Target, a flavodoxin-like domain-containing protein from Holdemania: MKISIVYQSLTGNTRQLAEAVQAVLPSEMLFYIGTPDAEALKADLIFVGSWTDKGLFSQPMLDFLAQCHNKSLALFATCGFGQAEEYYQAILQRTAAKIPADNLILASFACQGRMHESVKQRYQTMQAKEPDNPRWTSLLENYDSALSHPDNTDLQRCQQFARDVLTKIK

Starting minibinder: MLEFDPNDPEDRKAFMRIAVLFLVQSGPYTAESFKELMGEQDAAYREYLDKYSDSEIEEMMDELLDDIFPSAR

The predicted pose of the binder on its target:
Amino acid sequence: MKISIVYQSLTGNTRQLAEAVQAVLPSEMLFYIGTPDAEALKADLIFVGSWTDKGLFSQPMLDFLAQCHNKSLALFATCGFGQAEEYYQAILQRTAAKIPADNLILASFACQGRMHESVKQRYQTMQAKEPDNPRWTSLLENYDSALSHPDNTDLQRCQQFARDVLTKIK
Amino acid sequence: MLEFDPNDPEDRKAFMRIAVLFLVQSGPYTAESFKELMGEQDAAYREYLDKYSDSEIEEMMDELLDDIFPSAR
């Protein structure tokens, strides 16, 4: 059994999750860990992780997933909002719908992660335009709360996700 | 797995709430972007939204966002 871990990370969040997955895998099974590359497609099981843009994995990761055929896949993501499970599942399901149907998606995982500073600047620009609207303060508070994510609980949950995937291939 | 029925008012509202979060973070936060995102999910969402003006849609988006992030203390 050959396993690849393929990820794209903007602020390091998704790399932290990828490293948490790596730590659970038997070292003899790990074939590839890194950014999208055709070499990773030689594995039987591929953990695919991305930051999210407009509720989807990044475009480079969607392009990689489009090349996957007859693979076992496990999806993981970081998102800017610490929302209910429905929010995470919407992102993961929308991404899954763009994957060739001959693949088997074994499991998926998502958690909150710190956002790029440009998101804060965007909220501050909008707040300056509407200084009496409390929505932008609330969004900036979410930005600040996300700075500590992924946290240790998130990483432990990511490791359990990876362990669960491993039980499905043995 | 979550399945949203675009013709059920409660499911439609639930997905619309999620979609405003995608746009407020990533932008553009506009009626045009919202209709495009919703239509990519299911054409029935676009058909529903086409009944409203852009300003009405942006009011819907703002109401949904304020429900998620109320000005509570």
């Amino acid at each position: 059994m050959k396993i690849s871990i393929v990820y794209q990370s903007l602020t390091g969040n998704t790399r932290q999750l990828a490293e948490a997955v790596q730590a659970v895998l038997p070292s003899e099974m790990l074939f590839y860990i890194g950014t999208p590359d055709a070499e990773a497609l030689k594995a039987d099981l591929i953990f695919v992780g991305s930051w999210t843009d407009k509720g989807l994995f990044s475009q480079p990761m969607l392009d990689f997933l489009a090349q996957c055929h007859n693979k076992s896949l496990a999806l993981f993501a970081t998102c800017g909002f610490g929302q209910a499970e429905e929010y995470y599942q919407a992102i993961l399901q929308r991404t899954a719908a763009k994957i060739p149907a001959d693949n088997l998606i074994l499991a998926s995982f998502a958690c909150q992660g710190r956002m790029h500073e440009s998101v804060k600047q965007r909220y501050q620009t909008m707040q300056a335009k509407e200084p009496d609207n409390p929505r932008w303060t609330s969004l900036l508070e979410n930005y600040d709360s996300a700075l500590s994510h992924p946290d240790n609980t998130d990483l432990q949950r990511c490791q359990q996700f990876a362990r669960d995937v491993l039980t499905k291939i043995k | 797995m979550l399945e949203f029925d675009p013709n059920d008012p409660e499911d439609r509202k639930a997905f619309m709430r999620i979609a405003v979060l995608f746009l407020v973070q990533s932008g553009p936060y506009t009626a045009e972007s919202f209709k495009e995102l919703m239509g990519e999910q299911d054409a029935a969402y676009r058909e529903y939204l086409d009944k409203y003006s852009d300003s009405e849609i942006e009011e819907m988006m703002d109401e949904l966002l304020d429900d998620i992030f109320p000005s509570a203390r």

The site centres on the target's Phe81 and Tyr87, which the binder's first helix covers. On one side lie the target's Asp53–Gly55 loop and the helix carrying Ala90, Ile91 and Arg94. On the other are Arg122, Arg135, Trp136 and Leu139. All structures and binding outcomes here come from a prediction model, not from measurement.

Mutations are always in the binder. Each mutant is built on and compared with the reference, the best design so far, which at first is the starting sequence.

## Mutant 1: positions 24 and 28

Combining p.Val24Ile with p.Pro28Thr gives a large predicted loss. In the reference's first helix, Val24 sits against the target's Phe81, Trp136 and Leu139, while Pro28, in the following loop, only grazes target Lys54. The mutant has no reliable placement on the target. Extra bulk at 24 or a looser loop at 28 could be responsible.

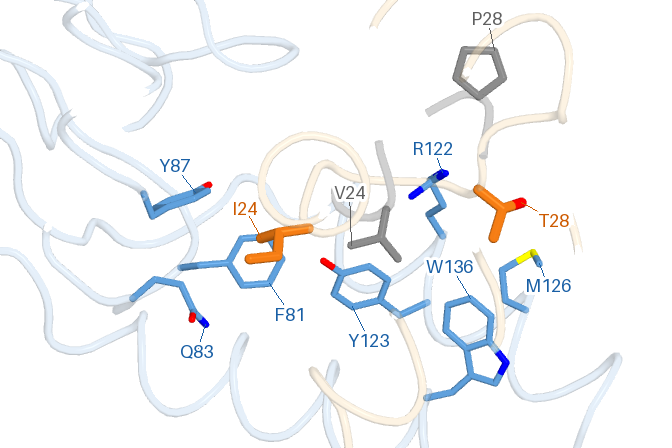
p.Val24Ile and p.Pro28Thr overlaid on the reference pose near target Phe81, Arg122 and Trp136, with old side chains gray, new ones orange and target residues blue. These views use one predicted model apiece and draw its polar contacts as dashes; a bond that most other predictions lack is treated as absent in the text.

## Mutant 2: positions 23 and 40

With p.Leu23Asn and p.Glu40Gln, the binder is far less likely to bind, by the model. Leu23 only brushes target Arg122, and Glu40, in the second helix, target Arg94, so contacts explain little of why the pose becomes uncertain. Asparagine may weaken the first helix, and glutamine removes a negative charge near an arginine.

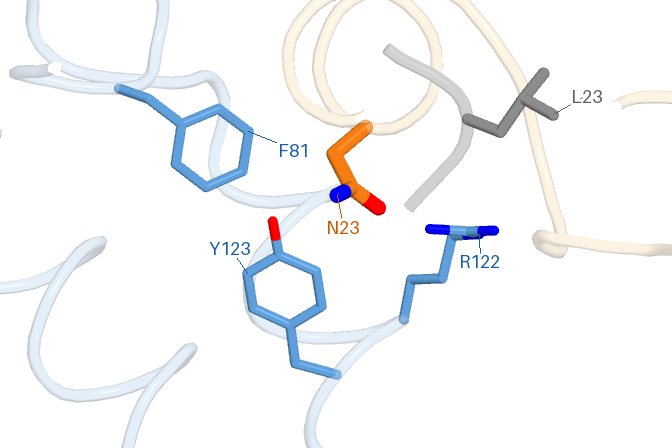
p.Leu23Asn overlaid on the reference pose beside target Phe81, Arg122 and Tyr123.

## Mutant 3: positions 22 and 70

The pair p.Phe22Met and p.Pro70Arg is predicted to diminish binding sharply. Phe22 rests among the target's Lys54, Gly55, Tyr87, Ile91 and Arg94, while Pro70, in the tail, hardly reaches target Ser138. No dependable complex emerges. Flexible methionine may fill the ring's space poorly, but the tail's new charge could also matter.

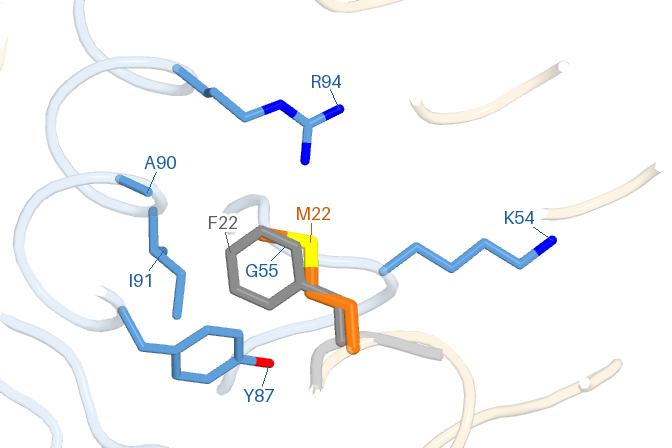
p.Phe22Met among target Lys54, Gly55, Tyr87, Ile91 and Arg94.

## Mutant 4: positions 21 and 26

Together, p.Leu21Val and p.Ser26Arg are computed to be strongly unfavorable. Leu21 lies against target Phe81, Gln83 and Tyr87, and Ser26 hydrogen-bonds to target Asp53 and the Lys54 backbone. The model cannot place the mutant with confidence. Valine may fall short of the aromatic rings, and arginine puts a long cation beside a lysine.

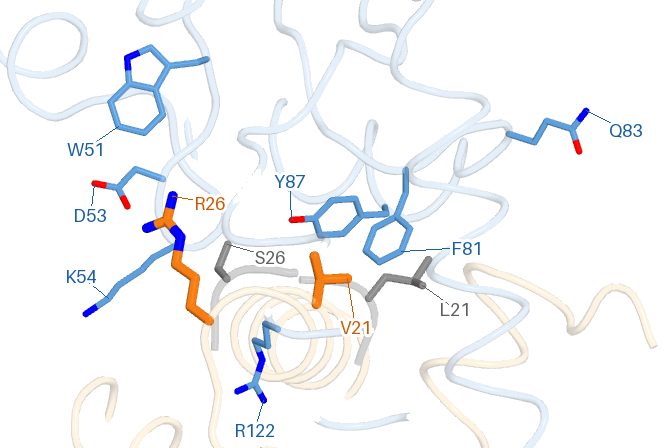
p.Leu21Val and p.Ser26Arg with target Asp53, Lys54, Phe81 and Tyr87.

## Mutant 5: positions 2 and 24

Predicted binding is essentially unchanged by p.Leu2Ala with p.Val24Ile. Ala2 gives up leucine's contacts with target Glu86, Gln89 and Gln93. Ile24 keeps target Trp136 and Leu139 but loses Phe81 and a backbone hydrogen bond to Arg122. Since isoleucine is tolerated here, mutant 1 probably suffers from p.Pro28Thr or from the combination. The reference stays.

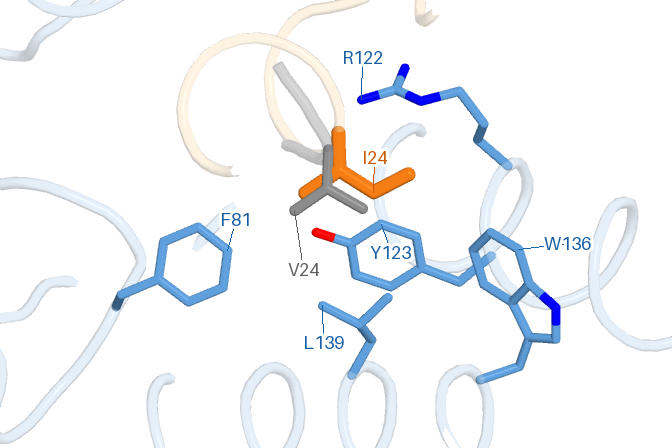
p.Val24Ile beside target Phe81, Arg122, Trp136 and Leu139.

## Mutant 6: positions 22 and 29

The model finds p.Phe22Tyr plus p.Tyr29Trp roughly neutral, so neither is kept. The binder shifts, leaving Tyr22 against only target Lys54, while Trp29 remains a marginal loop contact. New interactions may compensate: binder Phe4 meets target Arg94, binder Leu37 meets target Lys54, and binder Arg17 forms a salt bridge with target Glu86.

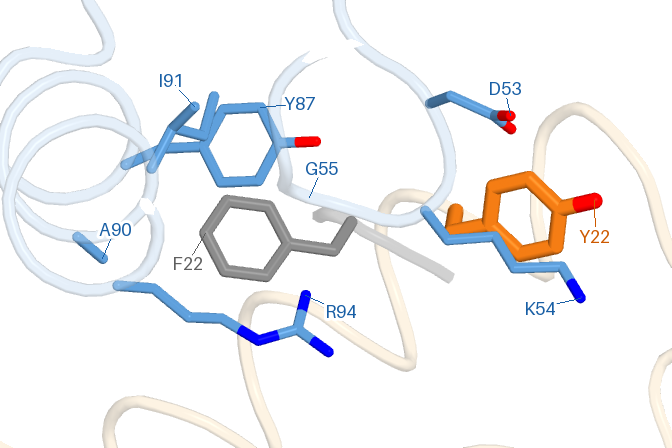
p.Phe22Tyr with target Lys54, Gly55, Tyr87 and Arg94.

## Mutant 7: positions 21 and 65

A predicted loss follows from p.Leu21Met and p.Leu65Phe. Met21 keeps target Phe81 and Tyr87 but not Gln83. In the fourth helix, Phe65 adds target Leu139 to leucine's contact with Arg135. However, the pose moves and binder Phe22 leaves target Gly55, Tyr87 and Ile91, which may outweigh that addition.

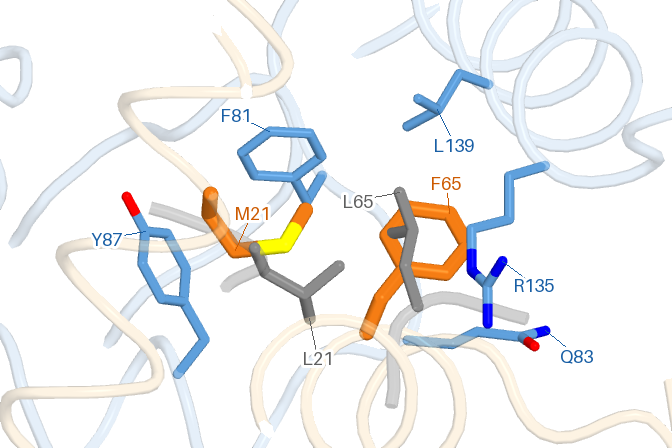
p.Leu21Met and p.Leu65Phe with target Phe81, Tyr87, Arg135 and Leu139.

## Mutant 8: positions 18 and 25

Introducing p.Ile18Phe and p.Gln25Ile makes binding much less likely, by the model. Both sit in the first helix, Ile18 against target Glu86, Tyr87 and Ala90, and Gln25 against target Phe81, Met115 and Val119. The mutant finds no convincing pose. A ring may crowd position 18, and branched, nonpolar isoleucine may be a poor substitute for glutamine's slender, polar arm.

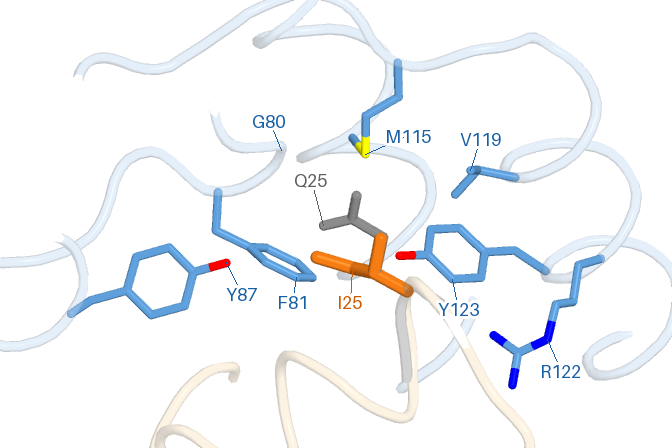
p.Gln25Ile overlaid on the reference pose near target Gly80, Phe81, Tyr87 and Met115.

## Mutant 9: positions 2 and 21

The combination of p.Leu2Phe and p.Leu21Met is computed to be unfavorable. Phe2 trades target Glu86 and Gln89 for Ala96, staying beside Gln93. As in mutant 7, Met21 loses target Gln83, the binder shifts, and its Phe22 leaves target Gly55, Tyr87 and Ile91. The repeat suggests that methionine unseats the helix, though it is never tested alone.

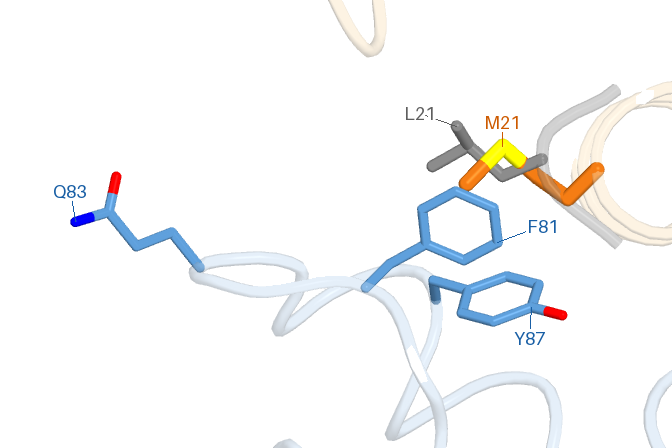
p.Leu21Met next to target Phe81, Gln83 and Tyr87.

## Mutant 10: positions 22 and 23

Pairing p.Phe22Leu with p.Leu23Gln brings a steep predicted loss. No trustworthy pose remains. Leucine lacks the flat ring that Phe22 lays between the target's Lys54 loop and Tyr87 helix. Leu23 hardly touches the target, but as in mutant 2 it turns polar, so it may help hold the binder's own fold together.

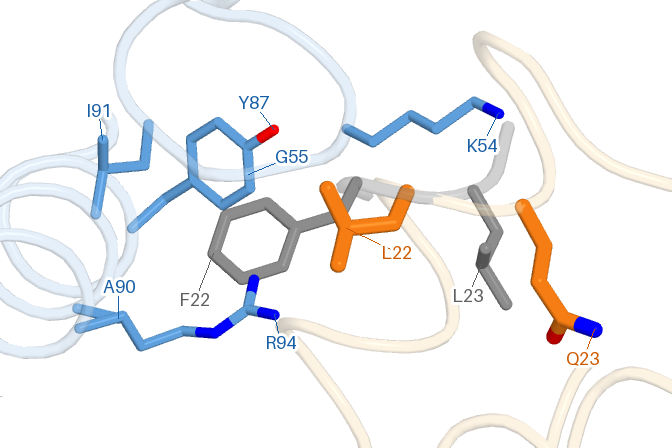
p.Phe22Leu and p.Leu23Gln with target Lys54, Gly55, Tyr87 and Ile91.

## Mutant 11: positions 66 and 69

The mutations p.Asp66Arg and p.Phe69Trp are predicted to diminish binding greatly. Asp66, in the fourth helix, forms a salt bridge with target Arg135, and Phe69, in the tail, touches target Phe81, Ser138, Leu139 and Asn142. The mutant's placement is uncertain. Reversing the charge should turn attraction into repulsion, and tryptophan may also be too large.

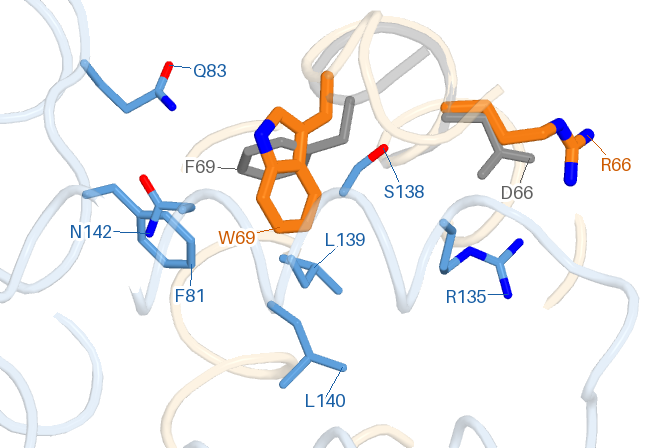
p.Asp66Arg and p.Phe69Trp overlaid on the reference pose near target Phe81, Arg135 and Leu139.

## Mutant 12: positions 2 and 22

With p.Leu2Asn and p.Phe22Met, the design is less likely to bind, by the model. Asn2 makes no lasting contact, and Met22 keeps only target Lys54 and Gly55. Losing the Leu2 contacts is tolerated in mutant 5, which points toward methionine as the cost. Mutant 3 shares it and fares worse still, so p.Pro70Arg may add harm there.

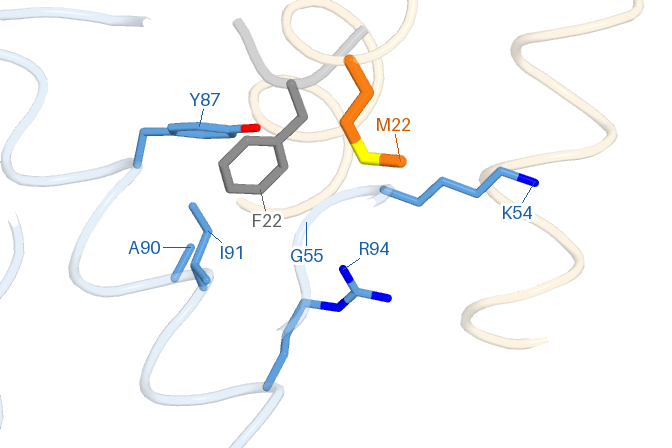
p.Phe22Met with target Lys54, Gly55, Tyr87 and Ile91.

## Mutant 13: positions 1 and 65

Making p.Met1Leu alongside p.Leu65Phe yields a predicted loss. The first residue moves from target Gln93 to Ile105, and Phe65 again adds target Leu139. Meanwhile binder Val24 loses target Phe81 and Trp136. Both mutants carrying Phe65 fall behind, so the larger ring may disturb nearby packing.

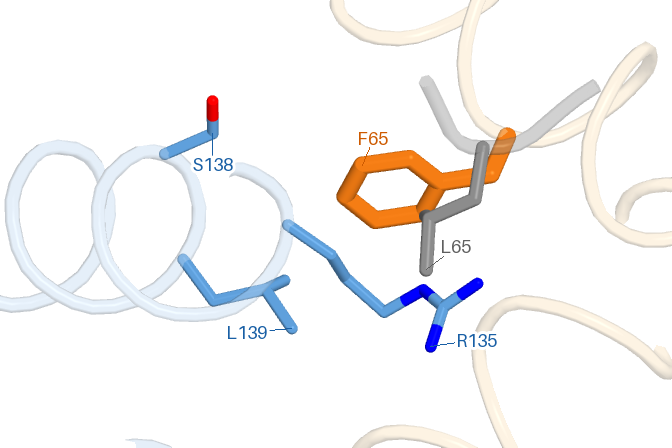
p.Leu65Phe beside target Arg135, Ser138 and Leu139.

## Mutant 14: positions 37 and 40

The pair p.Leu37Ile and p.Glu40Asp is predicted to boost binding greatly. Both lie in the second helix. Ile37, like leucine, only skims target Lys54 and Arg94, but where Glu40 merely approaches Arg94, Asp40 forms salt bridges with both Arg94 and Lys98. The shorter side chain plausibly positions its charge better, although the two mutations are not separated.

Elsewhere, binder Leu2 gains target Ala90, and binder Val24 exchanges target Phe81 and Trp136 for packing and a backbone hydrogen bond with Tyr123. This mutant becomes the reference.

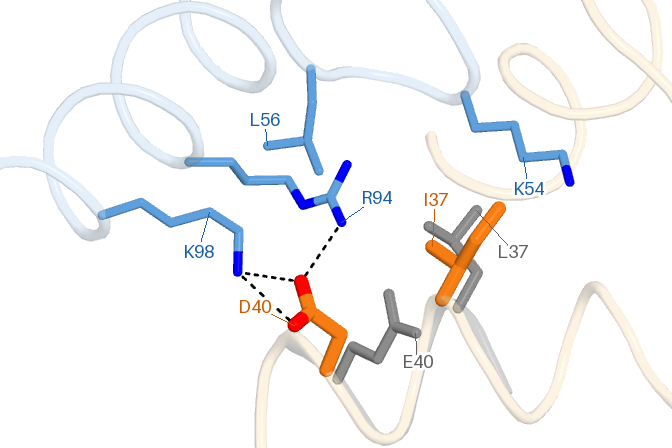
p.Leu37Ile and p.Glu40Asp with target Lys54, Arg94 and Lys98.

## Mutant 15: positions 26 and 71

Adding p.Ser26Gln and p.Ser71Leu is computed to be highly unfavorable. Ser26 hydrogen-bonds to the backbone of target Lys54, while Ser71, in the tail, scarcely meets target Pro134. The model settles on no clear pose. As in mutant 4, a longer residue at 26 may not fit against the loop, though the tail mutation could contribute.

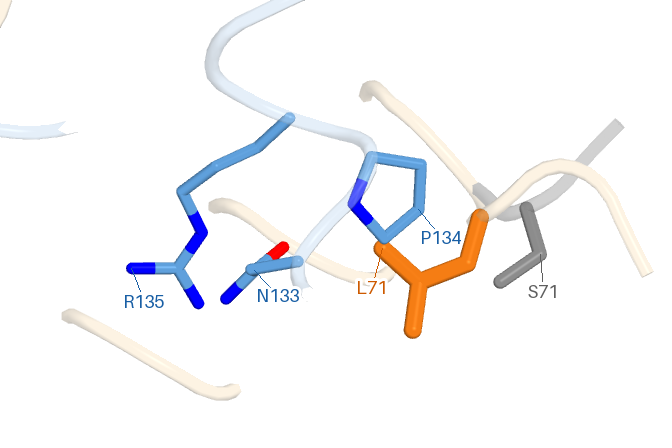
p.Ser71Leu overlaid on the reference pose near target Asn133, Pro134 and Arg135.

## Mutant 16: positions 25 and 37

A large predicted loss comes with p.Gln25Leu and p.Ile37Trp. In the current reference, Gln25 hydrogen-bonds to target Tyr87 and the Gly80 backbone, which a leucine side chain cannot do. Tryptophan also adds considerable bulk near target Lys54 and Arg94. The pose becomes unreliable, as it does with a nonpolar residue at 25 in mutant 8.

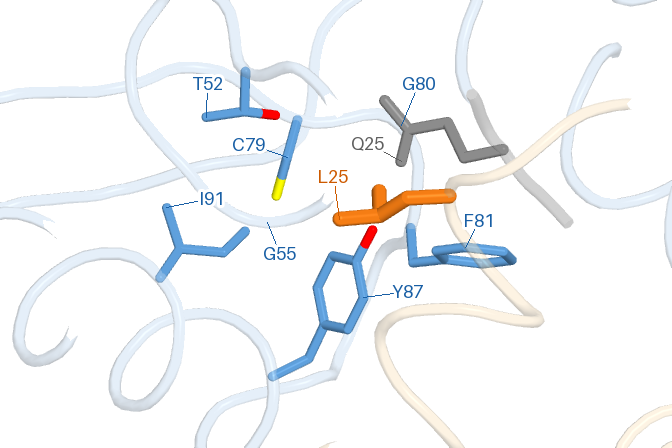
p.Gln25Leu overlaid on the reference pose among target Cys79, Gly80, Phe81 and Tyr87.

## Mutant 17: positions 25 and 33

Together, p.Gln25Glu and p.Ser33Asp give a predicted gain. Glu25 retains the hydrogen bonds to target Gly80 and Tyr87 and lies against Cys79, Gly80 and Phe81, though the backbone bond to Arg122 goes. In the second helix, Ser33 has no consistent contact, whereas Asp33 forms a salt bridge with target Lys54. Binder Pro28 also gains a backbone hydrogen bond to that lysine.

Glutamate's acceptor oxygens and the new charge pair could each help, so the credit is shared. Both mutations enter the reference.

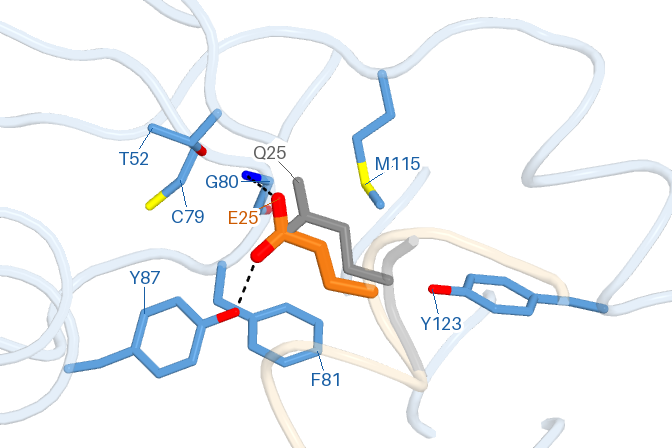
p.Gln25Glu among target Cys79, Gly80, Phe81 and Tyr87.

## Mutant 18: positions 65 and 71

Carrying p.Leu65Gln and p.Ser71Met, the binder is far less likely to bind, by the model. Leu65 rests against target Arg135, and Ser71 is at the fringe near target Pro134. The complex cannot be placed confidently. Glutamine may spoil nonpolar packing along the arginine, but mutant 15 also puts a greasy residue at 71, so the cause stays open.

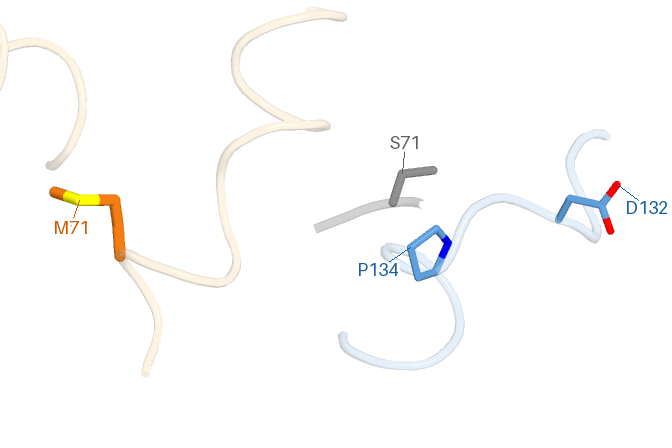
p.Ser71Met overlaid on the reference pose near target Asp132 and Pro134.

## The resulting design

The best design overall is mutant 17: MLEFDPNDPEDRKAFMRIAVLFLVESGPYTAEDFKEIMGDQDAAYREYLDKYSDSEIEEMMDELLDDIFPSAR

It carries p.Gln25Glu, p.Ser33Asp, p.Leu37Ile and p.Glu40Asp. Its interface is modelled with confidence, and it shows a large predicted gain over the start.

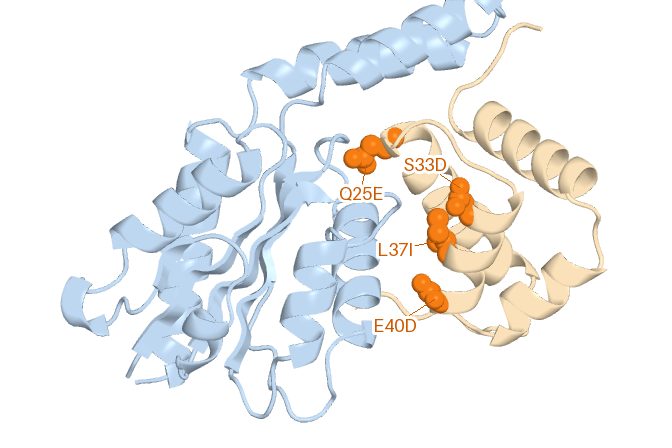
The whole final complex, with the target pale blue, the binder pale orange and side chains that differ from the start as orange spheres.

## What this target wants

The predictions favor a nonpolar centre surrounded by acidic side chains. In the centre, binder Leu21, Phe22 and Val24 cover the target's Phe81, Tyr87, Ile91, Trp136 and Leu139. Leucine is preferred at 21, an aromatic ring at 22, and valine or isoleucine at 24. Position 25 appears to need a hydrogen-bond acceptor for target Gly80 and Tyr87, and 26 a small polar residue beside target Lys54.

Around that centre, the favored design pairs binder Asp33 with target Lys54, Asp40 with target Arg94 and Lys98, and Asp62 and Asp66 with target Arg135. Binder Leu65 and Phe69 supply nonpolar packing along that last arginine.

Because every mutant carries two mutations, the warnings are inferences. The predictions argue against methionine at 21 or 22, polar residues at 23, nonpolar ones at 25, long ones at 26, phenylalanine or glutamine at 65, and a positive charge at 66. They also favor leaving Pro28, Pro70 and Ser71 alone, despite their light contact with the target.